# Fitting a nanobody to the helices and strand of RelE

The chemical problem on the addiction module toxin RelE is that greasy and charged side chains share one surface. Leucines, isoleucines and phenylalanines lie among lysines and acids, so a binder has to cover nonpolar patches while accommodating the charges beside them. Here we follow a ranked series of nanobody variants at that site. Every structure and binding effect below is computed, and nothing has been measured.

The target sequence: MFVLKPTNQFDKDIKLMKKRSAKNINLIKDFLFKLEIDGVSGIDKKHRPHKLVGNYKDNWEAHIKPDLLIIWFEITEEKEIILLRVGTHSDLF

The starting nanobody: QLQLVESGGGLVQAGGSMRLSCAASRNIDDYSMGWHRQAPGKQRELVAKIFVELELSADSVKGRFTISRDNTKNTVYLQMNSLKVEDTAVYYCAASHVYEGRIYWGQGTQVTVSS

Computed backbone of the complex, before any changes:
Amino acid sequence: MFVLKPTNQFDKDIKLMKKRSAKNINLIKDFLFKLEIDGVSGIDKKHRPHKLVGNYKDNWEAHIKPDLLIIWFEITEEKEIILLRVGTHSDLF
Amino acid sequence: QLQLVESGGGLVQAGGSMRLSCAASRNIDDYSMGWHRQAPGKQRELVAKIFVELELSADSVKGRFTISRDNTKNTVYLQMNSLKVEDTAVYYCAASHVYEGRIYWGQGTQVTVSS
Repeated sequence: MFVLKPTNQFDKDIKLMKKRSAKNINLIKDFLFKLEIDGVSGIDKKHRPHKLVGNYKDNWEAHIKPDLLIIWFEITEEKEIILLRVGTHSDLF
Repeated sequence: QLQLVESGGGLVQAGGSMRLSCAASRNIDDYSMGWHRQAPGKQRELVAKIFVELELSADSVKGRFTISRDNTKNTVYLQMNSLKVEDTAVYYCAASHVYEGRIYWGQGTQVTVSS
């Protein structure tokens, strides 16, 4: 199992989403539960997880649904997941 | 340094309800709190967790189990409704500080669901 560690920005993203959409919050909850168990290996391929290019080791992006994205990276040797962002495409880009 | 003590387990009939409590030895505001369970011969599995104001739960217990916390009492609860025989397990309280990798565990409390 991994330890989920939110960034301050992820916390802000969650607070915004709680005000906006209870349905999206429920989808995020289900995704995070599975992510904590086995990291990206536990994620259904329908979510299209893929590594981002950039400076972060093991950066990942997935689609919880078509316009609900989550970005994280895994510190595999420490069994840690740093949660960076969650939101719609327009929230994140 | 964080100590967790579970209580509230015991014997219950299928379809019944039970509430587990987990008392923490200090403030838990910065901790992710959760419940795991281990049935005989099985691996320990995450059941429910409070994380970043979110209540996460396993599909197998969704709609039946509710996790909650009372930070003024440094206590986490697991309300278990519509209990099934397959819910029989030792239930463990777990805590992880948001910025640390270490997980703190309670000693566990037995829940036995009879048919």

Numbering runs sequentially along each chain rather than by an antibody scheme. In the starting model, the binder's CDR2 lays F51, V52, L54, L56 and A58 across the target's helices and a neighbouring strand. Binder K49, E53 and K62 form salt bridges with target E36, K18 and D30, respectively, while CDR3 rests against target V3 and P6. Each step alters the current lead, the best nanobody so far, and is judged against it.

## CDR2 along the helices

The first step is E55->Y, probably a worse binder. The glutamate only grazes the target's K29, and the variant cannot be placed reliably on RelE. Losing a negative charge near that lysine may be the cost, but the contacts are too thin to say.

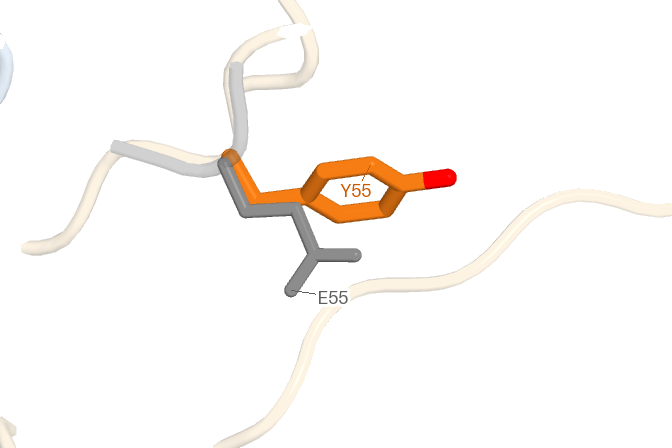
The E55->Y site, with the old side chain gray and the new one orange; target residues, blue in close-ups, are too distant to appear here. The close-ups each come from a single predicted structure, whose polar contacts are dashed; the text goes by what most predictions agree on, which may be fewer bonds.

When you put L54->V, L56->S and S57->F into the binder together, predicted affinity falls. In the current lead, L54 lies against target I14, I25 and K29, L56 leans on that same lysine, and S57 brushes target F33. The variant has no trustworthy pose. Shortening both leucines plausibly gives up nonpolar contact, though no single substitution can be blamed.

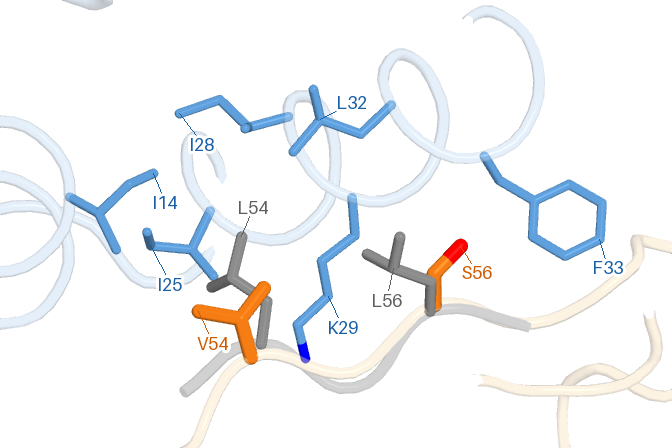
L54->V and L56->S, laid onto the earlier design's pose, with target I14, I25, I28, K29, L32 and F33.

Next the change is L54->N alone, and the expected outcome is a decline in binding. The leucine's contacts with target I14, I25 and K29 give way to an uncertain pose. Asparagine is close to leucine in size but polar, so I infer that the isoleucines and the lysine's hydrocarbon stem prefer a greasy partner.

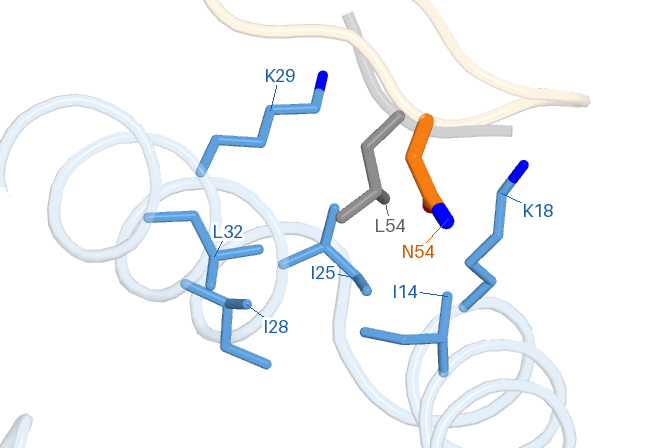
L54->N, superposed on the earlier design's pose, among target I14, K18, I25, I28, K29 and L32.

The calculation places S57->M above the starting design, and this variant becomes the current lead. Serine and methionine both just skim the target's F33. A flexible nonpolar side chain is a reasonable neighbour for an aromatic ring, but the contacts do not explain the gain.

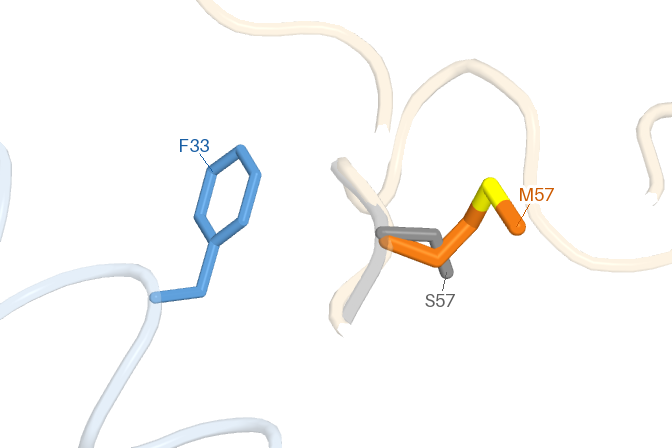
S57->M beside target F33.

Then comes L56->R, probably a far worse binder. In the current lead, L56 nestles against target K29, L32 and F33; with arginine there is no dependable model of the complex. A long, positively charged side chain presumably sits badly on a hydrophobic patch bordered by a lysine. Leucine stays.

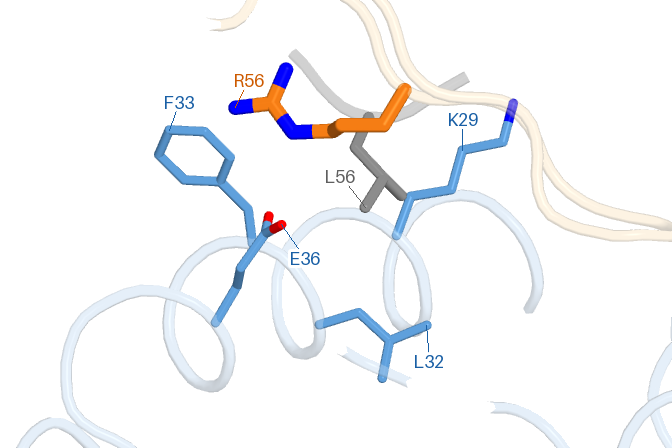
L56->R with target K29, L32, F33 and E36.

## Where CDR2 and CDR3 meet the target's strand

With V52->D in the binder, computed affinity rises, and the aspartate is carried forward. Valine rests on target P6 and D11, whereas aspartate brings a like charge close to D11, which should be unfavourable. The surroundings shift too: binder E53 now lies against target D11, I14 and K15, while binder F51 loses target L32 and L83, and binder L54 loses target I25. The new E53 packing may compensate, but the aspartate's own contacts do not account for the result.

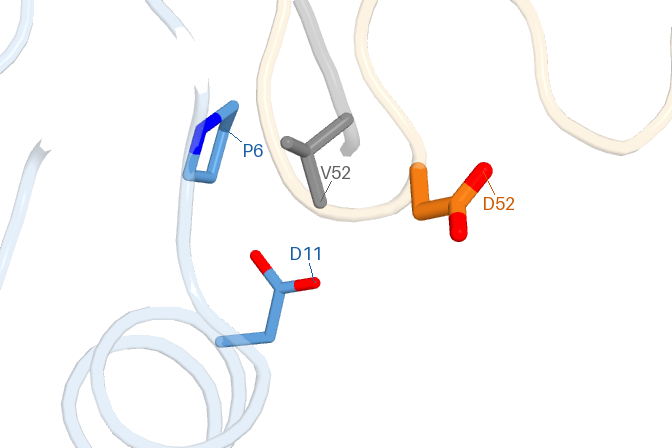
V52->D next to target P6 and D11.

In CDR3 the substitution is E100->S, and the predicted outcome is a steep decline. E100 has a backbone hydrogen bond with the target's K5, and the variant finds no convincing placement. Serine can make backbone bonds too, so the loss may reflect charge or loop conformation in this particular sequence.

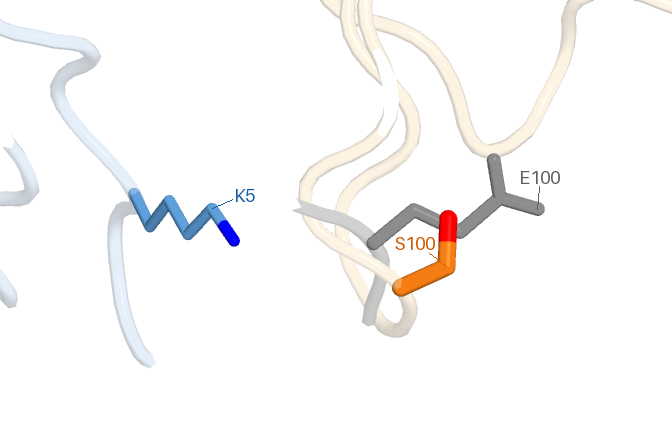
E100->S, overlaid on the earlier design's pose, near target K5.

Modelling F51->L, L54->F and G101->Y together puts the variant far below the current lead. Beforehand, binder F51 covers target L4 and P6, binder L54 meets target I14 and K29, and binder G101 lightly touches target K5 and E80. Afterwards the pose is unreliable. The added rings could crowd the interface, but their effects cannot be separated from each other or from the change at 51.

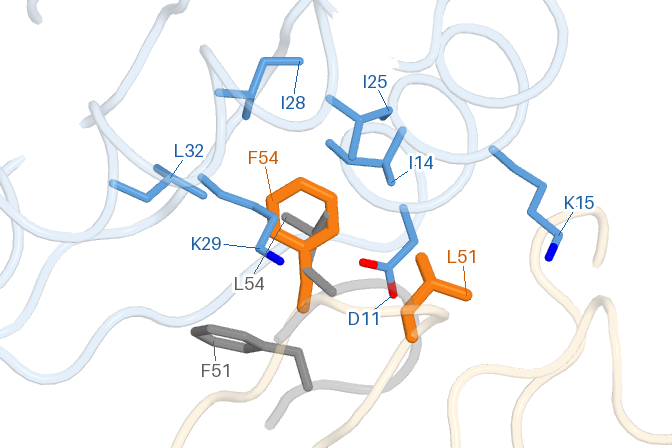
L54->F and F51->L with target D11, I14, K15, I25, I28, K29 and L32.

Now take F51->I, likely a weaker binder. Isoleucine keeps the phenylalanine's contacts with target L4 and P6, and binder D52 now presses against target D11. Closer approach of two acids is a possible cost. The current lead keeps F51.

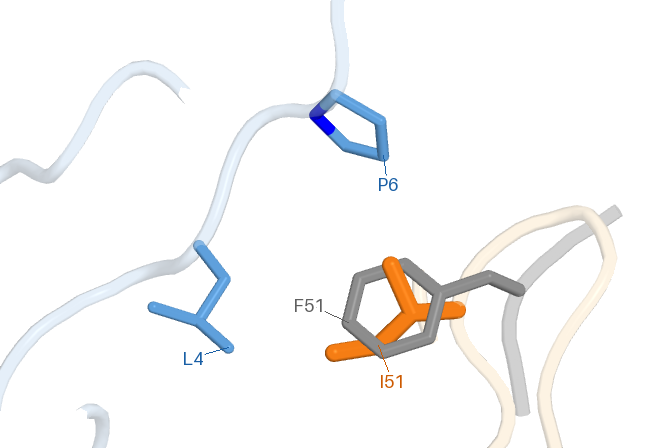
F51->I against target L4 and P6.

When you introduce I103->T, modelled affinity goes up, and threonine joins the current lead. Isoleucine packs against the target's V3, which threonine scarcely reaches. A smaller, more polar residue may suit this edge of the interface, although the lighter contact hardly explains an improvement.

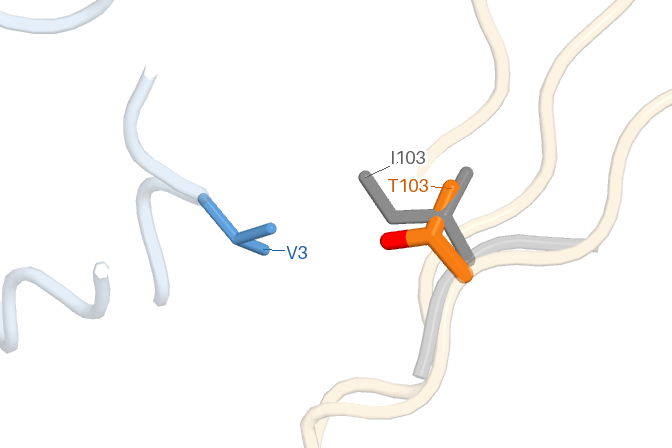
I103->T beside target V3.

Back in CDR2, the change is D52->S, and the computed result is a large decline. Serine removes the like-charge pairing, hydrogen-bonds to target D11 and touches target P6, while binder F51 regains target L83. All that looks attractive, but binder E53 also stops packing on target D11 and I14. These contacts do not readily explain so large a drop.

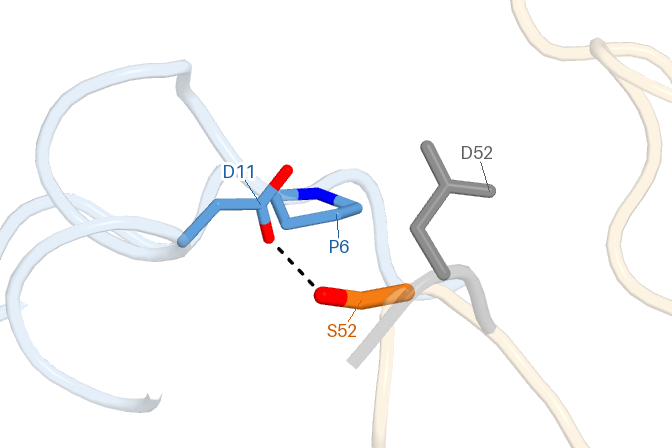
D52->S with target P6 and D11.

Evaluated together, F51->I, D52->S and E100->S rank above the current lead in predicted binding, and all three are carried forward. I51 retains the contacts with target L4 and P6. S52 replaces the repulsion from target D11 with a hydrogen bond and reaches target F10. S100, like the glutamate it replaces, only skirts target K5 and E80. Elsewhere, binder L54 recovers target I25 and binder Y99 gains a backbone hydrogen bond with target K5, while binder E53 gives up its packing on target D11, I14 and K15.

Each of these substitutions loses when made alone, although the single changes at 51 and 100 precede I103->T. My inference is that together they let the loops settle differently, so the credit belongs to the combination.

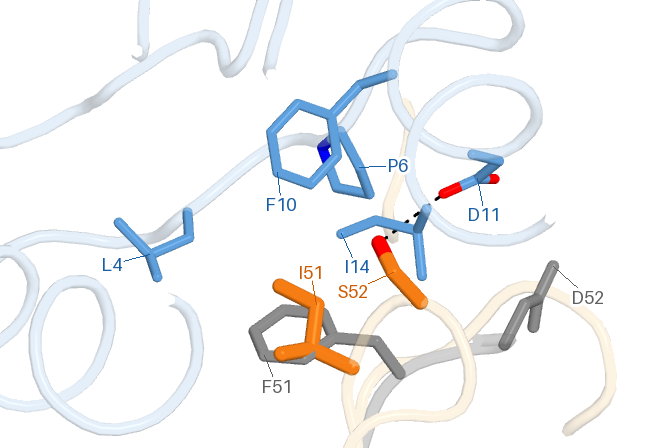
F51->I and D52->S among target L4, P6, F10, D11 and I14.

## The charged rim

The next step is G101->L, probably a much poorer binder. Glycine sits at the fringe of target V3, K5 and E80, whereas leucine lies against E80. The backbone hydrogen bond with target K5 moves from binder Y99 to S100, and binder E53 gains a salt bridge with target K18. I suspect that a greasy group beside a carboxylate, along with the shifted backbone pairing, outweighs that bridge.

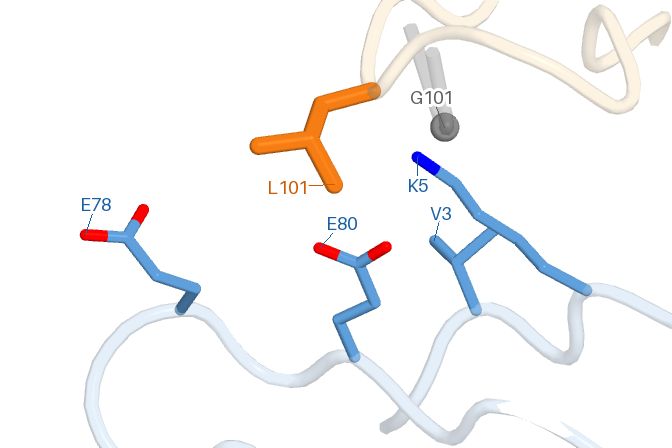
G101->L with target V3, K5, E78 and E80.

Put E53->Y, M57->F and G101->W into the binder, and expected affinity falls sharply. Y53 keeps the backbone hydrogen bond with target K18 and adds packing on target D11 and K15. F57, like methionine, makes only glancing contact with target F33. W101 lies against target E78 and E80, and the bond to target K5 again passes from binder Y99 to S100. That echo of the leucine variant makes bulk at 101 a suspect, though this step does not isolate it.

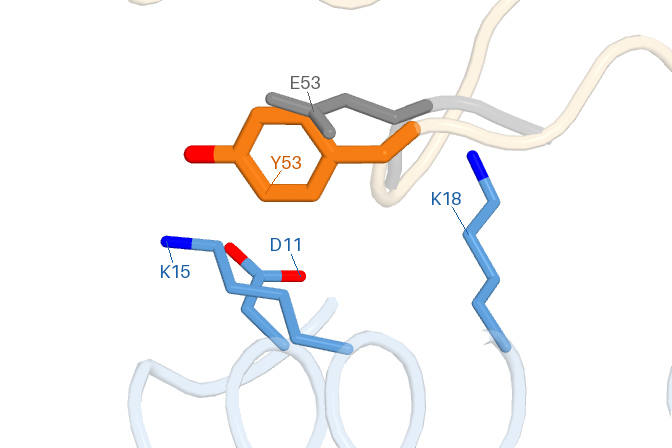
E53->Y beside target D11, K15 and K18.

With the substitution V98->R, the predicted outcome is essentially no change. Arginine preserves valine's packing on target P6, adds a hydrogen bond to that proline's backbone and forms a salt bridge with target D11. The cost of desolvating and ordering a long charged side chain may cancel those gains. The current lead keeps valine.

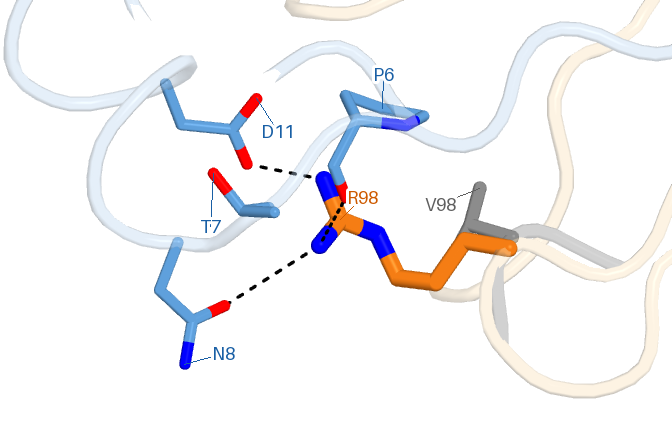
V98->R with target P6, T7, N8 and D11.

## The helical face around target F33

The calculation ranks L56->W far below the current lead. Leucine fits against target K29, L32 and F33, while the tryptophan variant yields no credible pose. Tryptophan is largely nonpolar, so taken with the arginine result this suggests that size and shape matter here, beyond polarity alone.

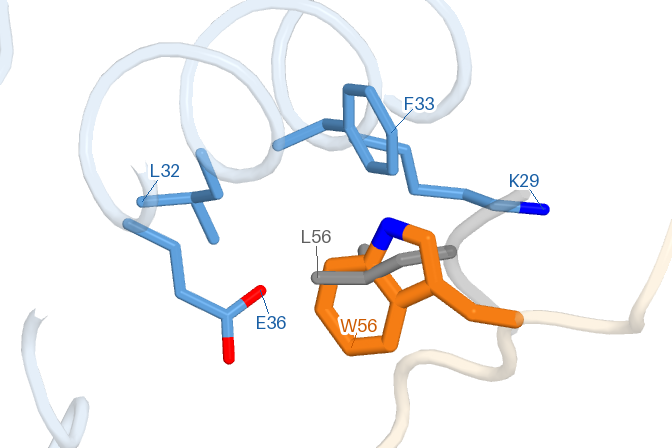
L56->W with target K29, L32, F33 and E36.

## The whole interface

The best design of the series carries F51->I, V52->S, S57->M, E100->S and I103->T relative to the starting nanobody, and is predicted to bind far better than it.

Its sequence: QLQLVESGGGLVQAGGSMRLSCAASRNIDDYSMGWHRQAPGKQRELVAKIISELELMADSVKGRFTISRDNTKNTVYLQMNSLKVEDTAVYYCAASHVYSGRTYWGQGTQVTVSS

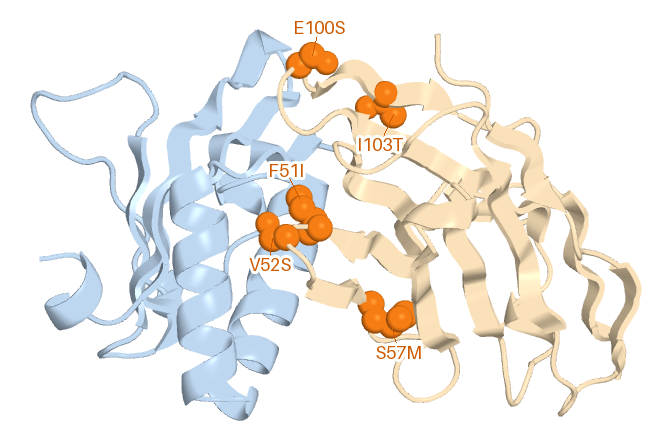
The final complex, with RelE pale blue, the nanobody pale orange and the side chains that differ from the start as orange spheres.

In this confidently modelled complex, CDR2 carries most of the interface. The predictions favor leucine at binder 54, against target I14, I25 and K29, and at binder 56, against target K29, L32 and F33. They favor isoleucine at 51, on target L4 and P6, and serine at 52, bonded to target D11, as a set with serine at 100. Binder L46 and A58 extend the cover over target F33, and binder H36 and L46 meet target M1.

Around that core, the favored design matches charges: binder K49 with target E36, binder E55 with target K29, and binder K62 with target D30. Backbone hydrogen bonds link binder E53 to target K18 and binder Y99 to target K5. At the margins, the predictions prefer methionine at binder 57, glycine at 101 and threonine at 103, and accept valine or arginine at 98 over target P6.

They disfavor polar asparagine at 54, tyrosine in place of the acid at 55, large side chains at 56 and bulk at 101. An added hydrogen bond or salt bridge does not by itself promise better predicted binding, and substitutions at 51, 52 and 100 are best judged together.